Mutating a nanobody against a redoxin family protein

The target is a redoxin family protein from Actinomycetes.

Target sequence, possibly one domain of the protein: MSLRAVSTLVAGAVLVLTGCSTGVADGDSEGSEGSTGDGSTGSVATPPETDLAFTAETLDGSPFDGETLAGRPAVLWFWAPWCPTCRAQAPGVSRLAEQYDGQVSVVGVGGLADEGDIRDFAVQVDGPTHLIDEDGEVWRHFGVTAQSTYLVLDADGGVVAEGYLDDHVLADKVEGLVG

Starting nanobody, numbered sequentially along the chain: QVQLVESGGGLVQAGGSLRLSCAASGNILGIDSMGWYRQTPGSQRELVATIIGFGENSAGNTNYVDSVKGRFTISGDNAKNTVYLQMSSLKPEDTAVYYCNLKLHKPKSPDEVDYWGQGTQVTVSS

The predicted pose of the binder on its target:
Amino acid sequence: MSLRAVSTLVAGAVLVLTGCSTGVADGDSEGSEGSTGDGSTGSVATPPETDLAFTAETLDGSPFDGETLAGRPAVLWFWAPWCPTCRAQAPGVSRLAEQYDGQVSVVGVGGLADEGDIRDFAVQVDGPTHLIDEDGEVWRHFGVTAQSTYLVLDADGGVVAEGYLDDHVLADKVEGLVG
Amino acid sequence: QVQLVESGGGLVQAGGSLRLSCAASGNILGIDSMGWYRQTPGSQRELVATIIGFGENSAGNTNYVDSVKGRFTISGDNAKNTVYLQMSSLKPEDTAVYYCNLKLHKPKSPDEVDYWGQGTQVTVSS
Repeated sequence: MSLRAVSTLVAGAVLVLTGCSTGVADGDSEGSEGSTGDGSTGSVATPPETDLAFTAETLDGSPFDGETLAGRPAVLWFWAPWCPTCRAQAPGVSRLAEQYDGQVSVVGVGGLADEGDIRDFAVQVDGPTHLIDEDGEVWRHFGVTAQSTYLVLDADGGVVAEGYLDDHVLADKVEGLVG
Repeated sequence: QVQLVESGGGLVQAGGSLRLSCAASGNILGIDSMGWYRQTPGSQRELVATIIGFGENSAGNTNYVDSVKGRFTISGDNAKNTVYLQMSSLKPEDTAVYYCNLKLHKPKSPDEVDYWGQGTQVTVSS
């Protein structure tokens, strides 16, 4: 649902800081519009934090604890085995998983199909840690409603991007997270 | 149940701009695409624009009817399950009721069902 905490926290809710004053602290007003940098400690938008308290089953049947994603940037990739866009995304996701192994967690969350079909797709995509989400529990946990969706997290679990991303946009986001 | 909430229609002078929005809510797991159609009295509903896969700074896979290419832009906000139609350089022939469309996959299936909004009137005066 679009009202998931992640999405709501991104919106101008960050500018709730208006509680400091009508605008923020003073240096505001002159045809500016987010007049940060006025010599005040203007609010720096903190990425909305995502809830990593979930569990899932990996491709090999082992339990996966979502809280193990904390402390390192992560890319969650939500896909369905019948999805042509998802199949087109897979090579780029595999490359990122290989390129940033040990630096970024790349996790595929397969859903919207029977378990067998999910597993058949997952075995063809090397690199990501694959979660098998036949019942959609991980999808619902993150409020993801469409296949071919990414959720890009920084090391503190803050959401820095979500939704569909072109391959190069995803790569740029991940590069920015590792420095 | 699925709901689509449309907004942004109205009266505008030729050459002007409007931005339509449509938010999807309810049991919407498995969204394939969202889009906009339009209809004038006595005609069939016409595709205006669709988008598959949308997010920040991403165009997704878009499709437009020829008569609006270069003037209309469809975009979306995945976190809100909302699509927008930015309409620029509006012409009197763009006058129509604009309908939001949601194409949603059936559970565990690539098969799709269409859902429609109530429509919003766009009137472009010459």

Every structure and effect described here is a computed prediction, and none comes from a measurement.

Step 1. Is binding to the target preserved when the nanobody carries L29A in CDR1?

Prediction: No, it is reduced. The leucine rests against target L112, W139 and T145, whereas alanine only grazes T145. The pose shifts and CDR2 rearranges its hydrogen bonds. A methyl group is probably too small to cover this largely hydrophobic patch. The starting design remains the running best.

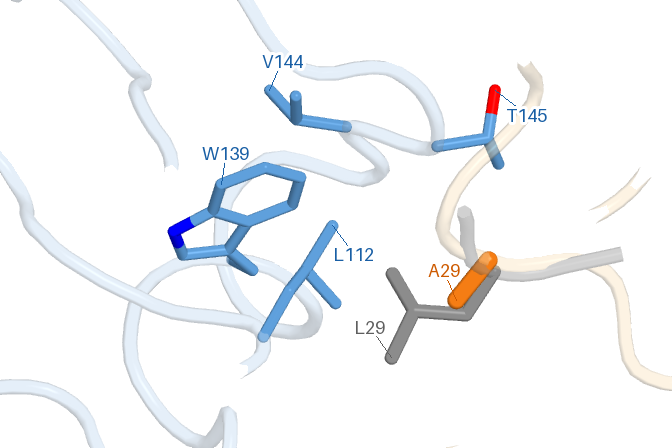
L29A beside target L112, W139, V144 and T145, with the old side chain gray, the new one orange and target residues blue. Dashes in these pictures mark polar contacts in a single prediction; some don't hold up in repeat predictions, and the text doesn't count them.

Step 2. Is the effect of G55F, in CDR2, on affinity positive, negative or null?

Prediction: Negative. Glycine lightly touches target E162, G163 and Y164, while phenylalanine brushes only G163. The pose moves, and neighboring binder F54 loses its backbone hydrogen bond with target Y164, suggesting that the bulkier residue disturbs the loop's fit. The mutation is dropped.

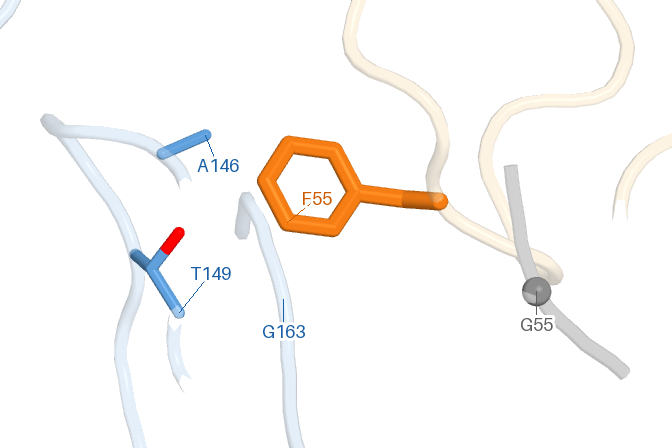
G55F near target A146, T149 and G163, with the old binder laid onto the new pose.

Step 3. True or false: G30I, in CDR1, makes the nanobody a weaker binder.

Prediction: True, it becomes much weaker. Glycine makes a backbone-to-backbone hydrogen bond with target T145, and with isoleucine the nanobody cannot be placed reliably. Such a close approach of main chains may leave no room for a branched side chain. Glycine stays.

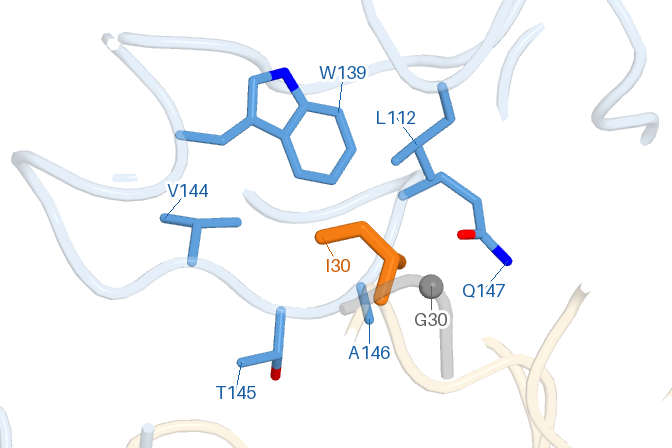
The G30I variant laid onto the earlier pose, near target W139, V144, T145 and A146.

Step 4. Suppose F54I is introduced in CDR2. What happens to binding?

Prediction: Binding increases. Both residues make the same backbone hydrogen bond with target Y164, so that bond needs no aromatic ring on the binder. The pose shifts and binder L29 stops packing against target T145, but the contacts do not explain the gain. The F54I variant becomes the running best.

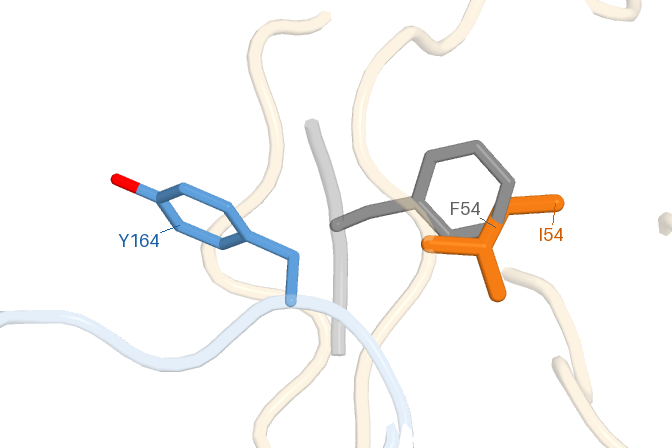
F54I beside target Y164.

Step 5. Is binding preserved when S109D, in CDR3, is added to the running best?

Prediction: No, it is greatly reduced. Serine skims target W82 and L112, while aspartate finds no lasting partner. In the shifted pose, binder K108 leaves target L112, binder P110 leaves target W82, and a salt bridge that the running best makes from binder E56 to target K173 breaks. New contacts in CDR1 and CDR2 do not compensate. A negative charge may be unwelcome near these hydrophobic residues and the target's acidic D114 and E134. Serine stays.

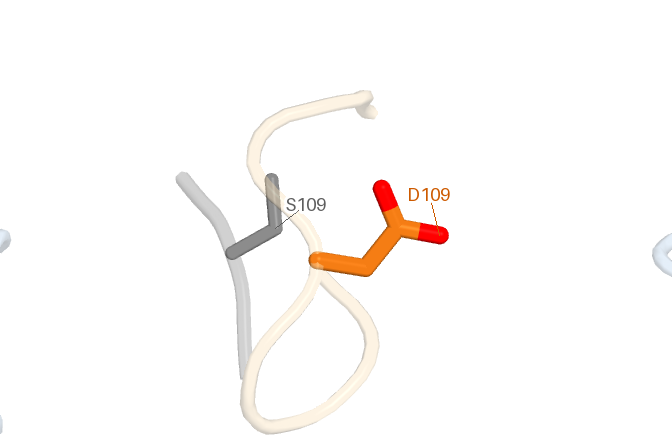
S109D with the old binder laid onto the new pose and no target residue close enough to draw.

Step 6. Is the effect of H105T, in CDR3, on affinity positive, negative or null?

Prediction: Strongly negative. Histidine lies against target W82, and the threonine variant has no dependable pose. A short, branched side chain probably cannot replace the broad contact that a flat ring offers a tryptophan. The mutation is discarded.

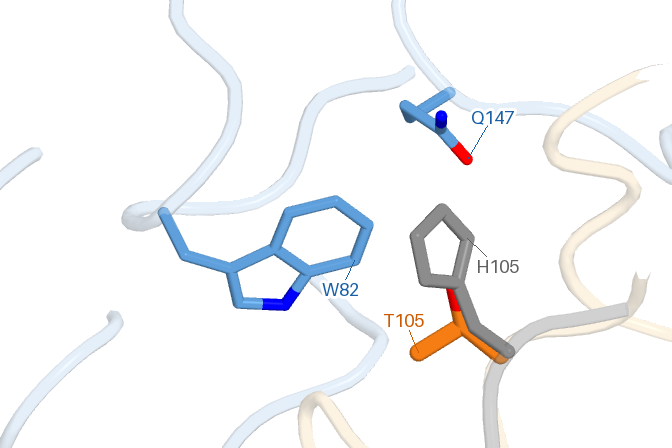
H105T with target W82 and Q147.

Step 7. True or false: G53H, in CDR2, weakens binding to the target.

Prediction: False, binding becomes stronger. Glycine only just reaches target Y164. Histidine packs against target T85 and Y164 and forms a hydrogen bond with S148, although binder framework residue N78 leaves target G163 as the pose adjusts. The polar ring seems to fill unused space among these hydroxyl-bearing residues. G53H joins F54I in the running best.

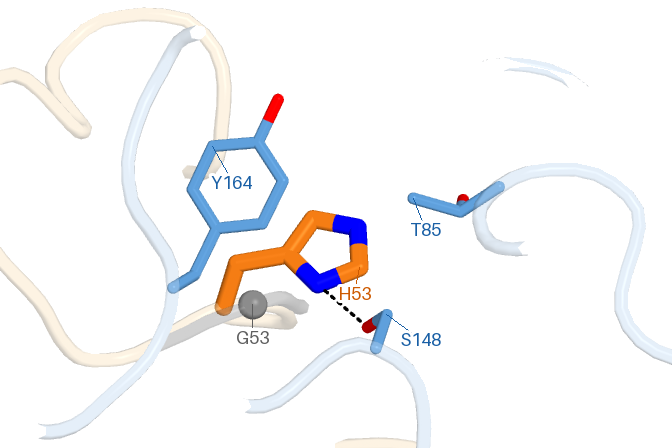
G53H with target T85, S148 and Y164.

Step 8. Suppose P110G is introduced in CDR3. What happens to binding?

Prediction: Binding decreases sharply. Proline sits against target W82, which glycine hardly touches. The pose shifts, binder H105 loses a hydrogen bond to target Q147, and binder K108 trades its packing against target L112 for a backbone hydrogen bond. Proline likely supplies both a surface for the tryptophan and stiffness for the loop, and it is retained.

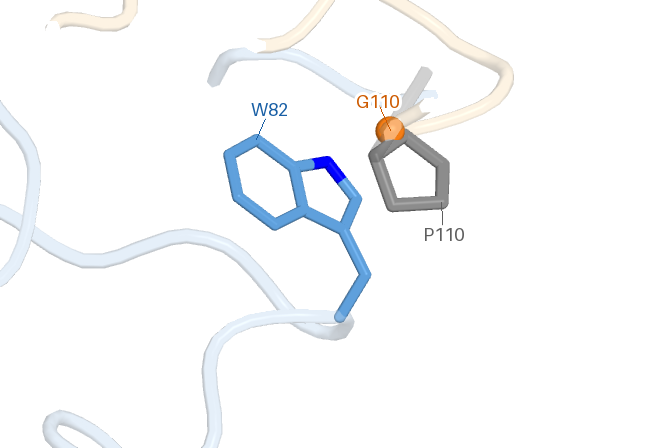
P110G beside target W82.

Step 9. Is binding preserved with D32G in CDR1 and N57R in CDR2 together?

Prediction: No, it is greatly reduced. Beforehand, binder D32 grazes target Q147 and binder N57 rests on target V169. Afterward there is no reliable pose, so the contacts offer no explanation, and neither mutation can be singled out. Both are dropped.

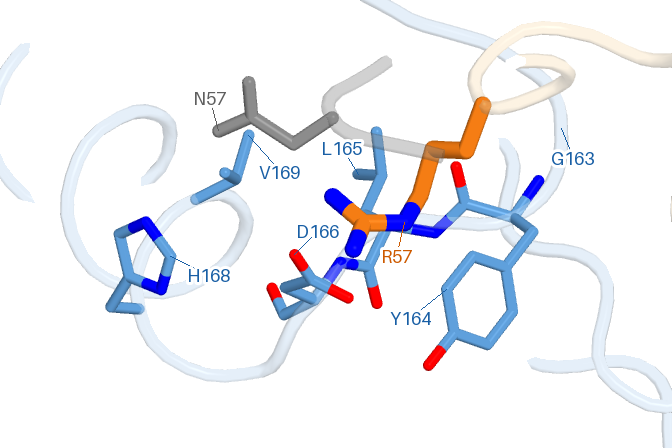
N57R near target Y164, D166 and V169, with the variant laid onto the earlier pose.

Step 10. Is the combined effect of H53G in CDR2 and P110G in CDR3 positive, negative or null?

Prediction: Strongly negative. The pair removes the histidine that meets target T85, S148 and Y164 along with the proline that meets target W82, and no trustworthy pose emerges. This agrees with steps 7 and 8, where glycine is the poorer choice at each position separately. The running best is unchanged.

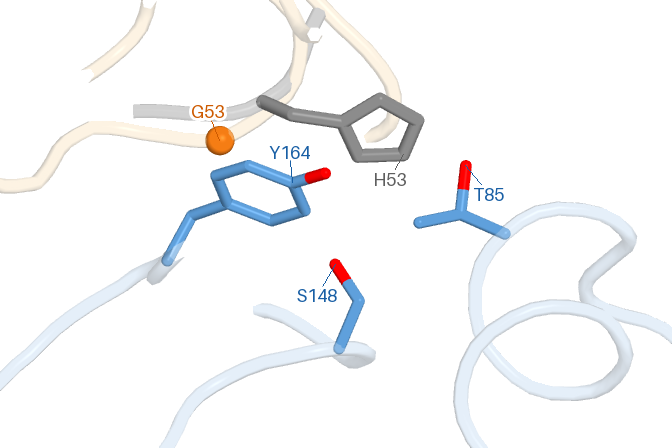
H53G with target T85, S148 and Y164.

Step 11. True or false: L29F, in CDR1, makes the nanobody a weaker binder.

Prediction: True, it becomes much weaker. Leucine nestles against target L112 and W139, but phenylalanine lies against target R140 instead. An added hydrogen bond from binder H53 to target T85 does not offset the change. Since alanine also fares worse, this patch appears to select for leucine's size and shape. Leucine stays.

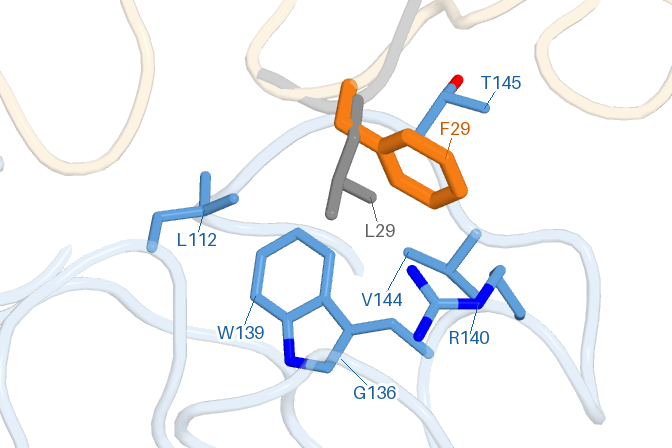
L29F with target L112, W139, R140 and T145.

Step 12. Suppose I28T is introduced in CDR1. What happens to binding?

Prediction: Binding decreases. Isoleucine packs against target T145, while threonine makes only glancing contact in a shifted pose. Both side chains branch near the backbone, so the loss probably reflects threonine's smaller nonpolar surface. The mutation is not kept.

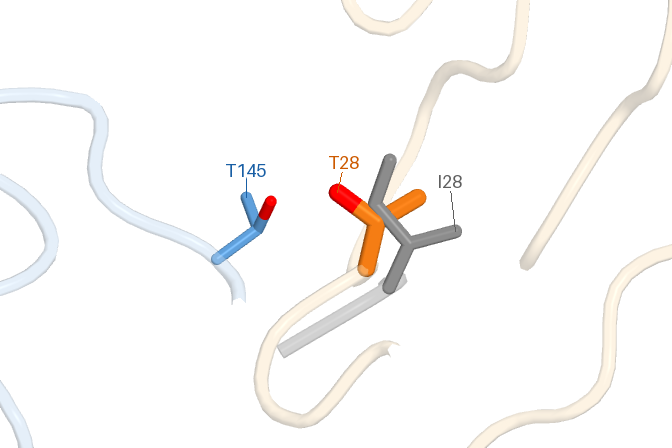
I28T beside target T145.

Step 13. Is binding preserved with I31L in CDR1?

Prediction: No, it is reduced. Leucine keeps isoleucine's backbone hydrogen bond and packing with target T145, and also reaches target A146. However, the pose moves and binder framework residue N81 loses its hydrogen bond to target T145. Moving the side chain's branch point may be enough to unsettle the fit there. Isoleucine stays.

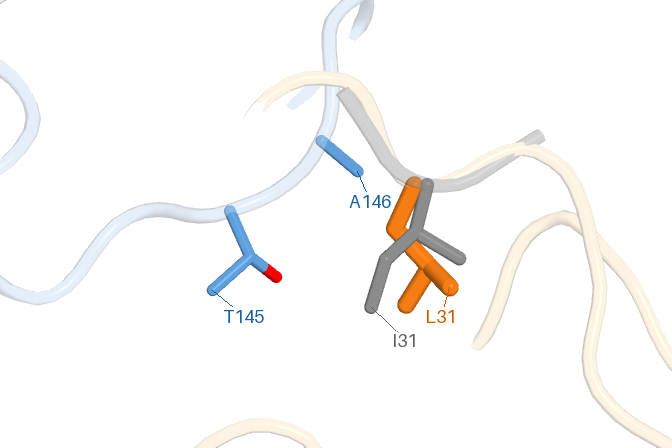
I31L with target T145 and A146.

Step 14. Is the combined effect of I31F in CDR1 and N57T in CDR2 positive, negative or null?

Prediction: Negative. Binder F31 keeps the backbone bond with target T145 and adds one to Q147, but its packing moves from T145 to A146. Binder residue 57 gives up target V169 for contact with Y164 and a hydrogen bond to D166. As the pose shifts, binder N81 and H105 lose their hydrogen bonds to target T145 and Q147, respectively. The N81 loss echoes step 13, though either mutation could be responsible. Neither is kept.

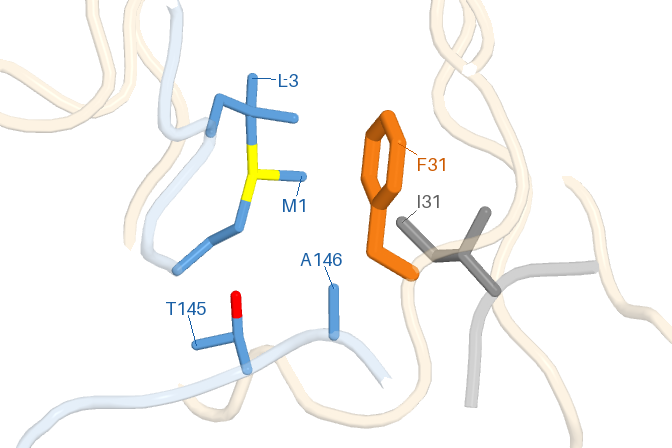
I31F with target M1, L3, T145 and A146.

Step 15. True or false: N57H and A59G, both in CDR2, together weaken binding.

Prediction: False, binding becomes stronger. Where asparagine rests on target V169, histidine settles against target Y164 and D166 in a shifted pose. Binder residue 59 has no stable target contact as either alanine or glycine. The ring may improve packing and the glycine may let the loop adjust, but their contributions cannot be separated. Both enter the running best.

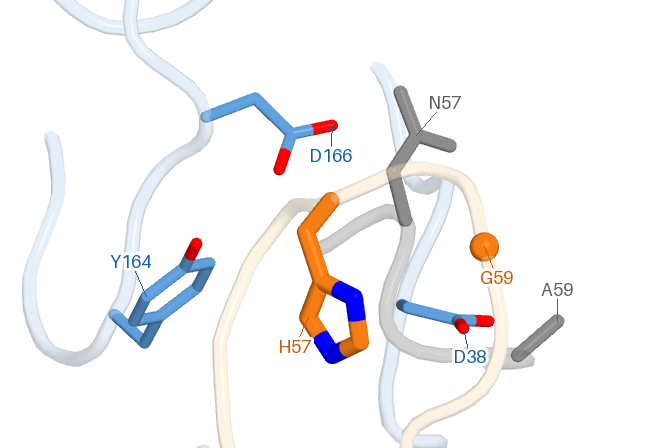
N57H and A59G near target D38, Y164 and D166, with the old binder laid onto the new pose.

The best design overall carries F54I, G53H, N57H and A59G. It is predicted to bind far better than the start, and its interface is modelled with confidence.

Final sequence: QVQLVESGGGLVQAGGSLRLSCAASGNILGIDSMGWYRQTPGSQRELVATIIHIGEHSGGNTNYVDSVKGRFTISGDNAKNTVYLQMSSLKPEDTAVYYCNLKLHKPKSPDEVDYWGQGTQVTVSS

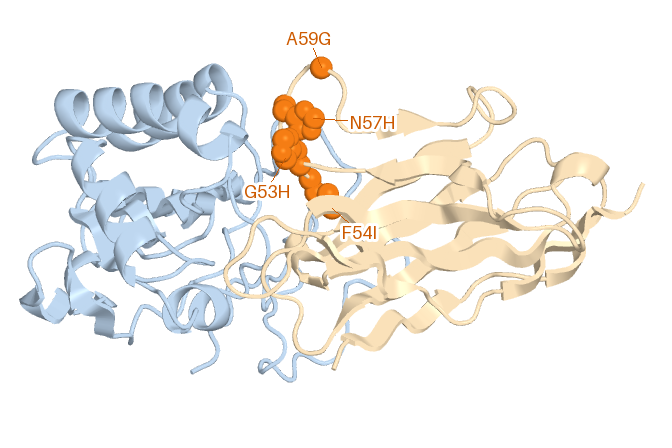
The whole final complex, with the target pale blue, the binder pale orange and the side chains that differ from the start as orange spheres.

The predictions favor a binder whose CDR1 fits closely around target T145. Binder G30 and I31 supply backbone hydrogen bonds, I28 and I31 supply nonpolar packing, and framework N81 adds a hydrogen bond. Binder L29 covers target L112 and W139. In CDR3, they favor the rings of binder H105 and P110 against target W82 and a small, neutral serine at 109, next to the salt bridge from binder K108 to target E134.

All the predicted gains come in CDR2, around target Y164. Here the favored binder has histidine at 53, isoleucine at 54, glycine at 55, and histidine at 57 together with glycine at 59. The predictions argue against bulk at binder positions 30 and 55, a much smaller or an aromatic residue at 29, threonine at 28, leucine at 31, aspartate at 109, and the loss of either ring that meets target W82.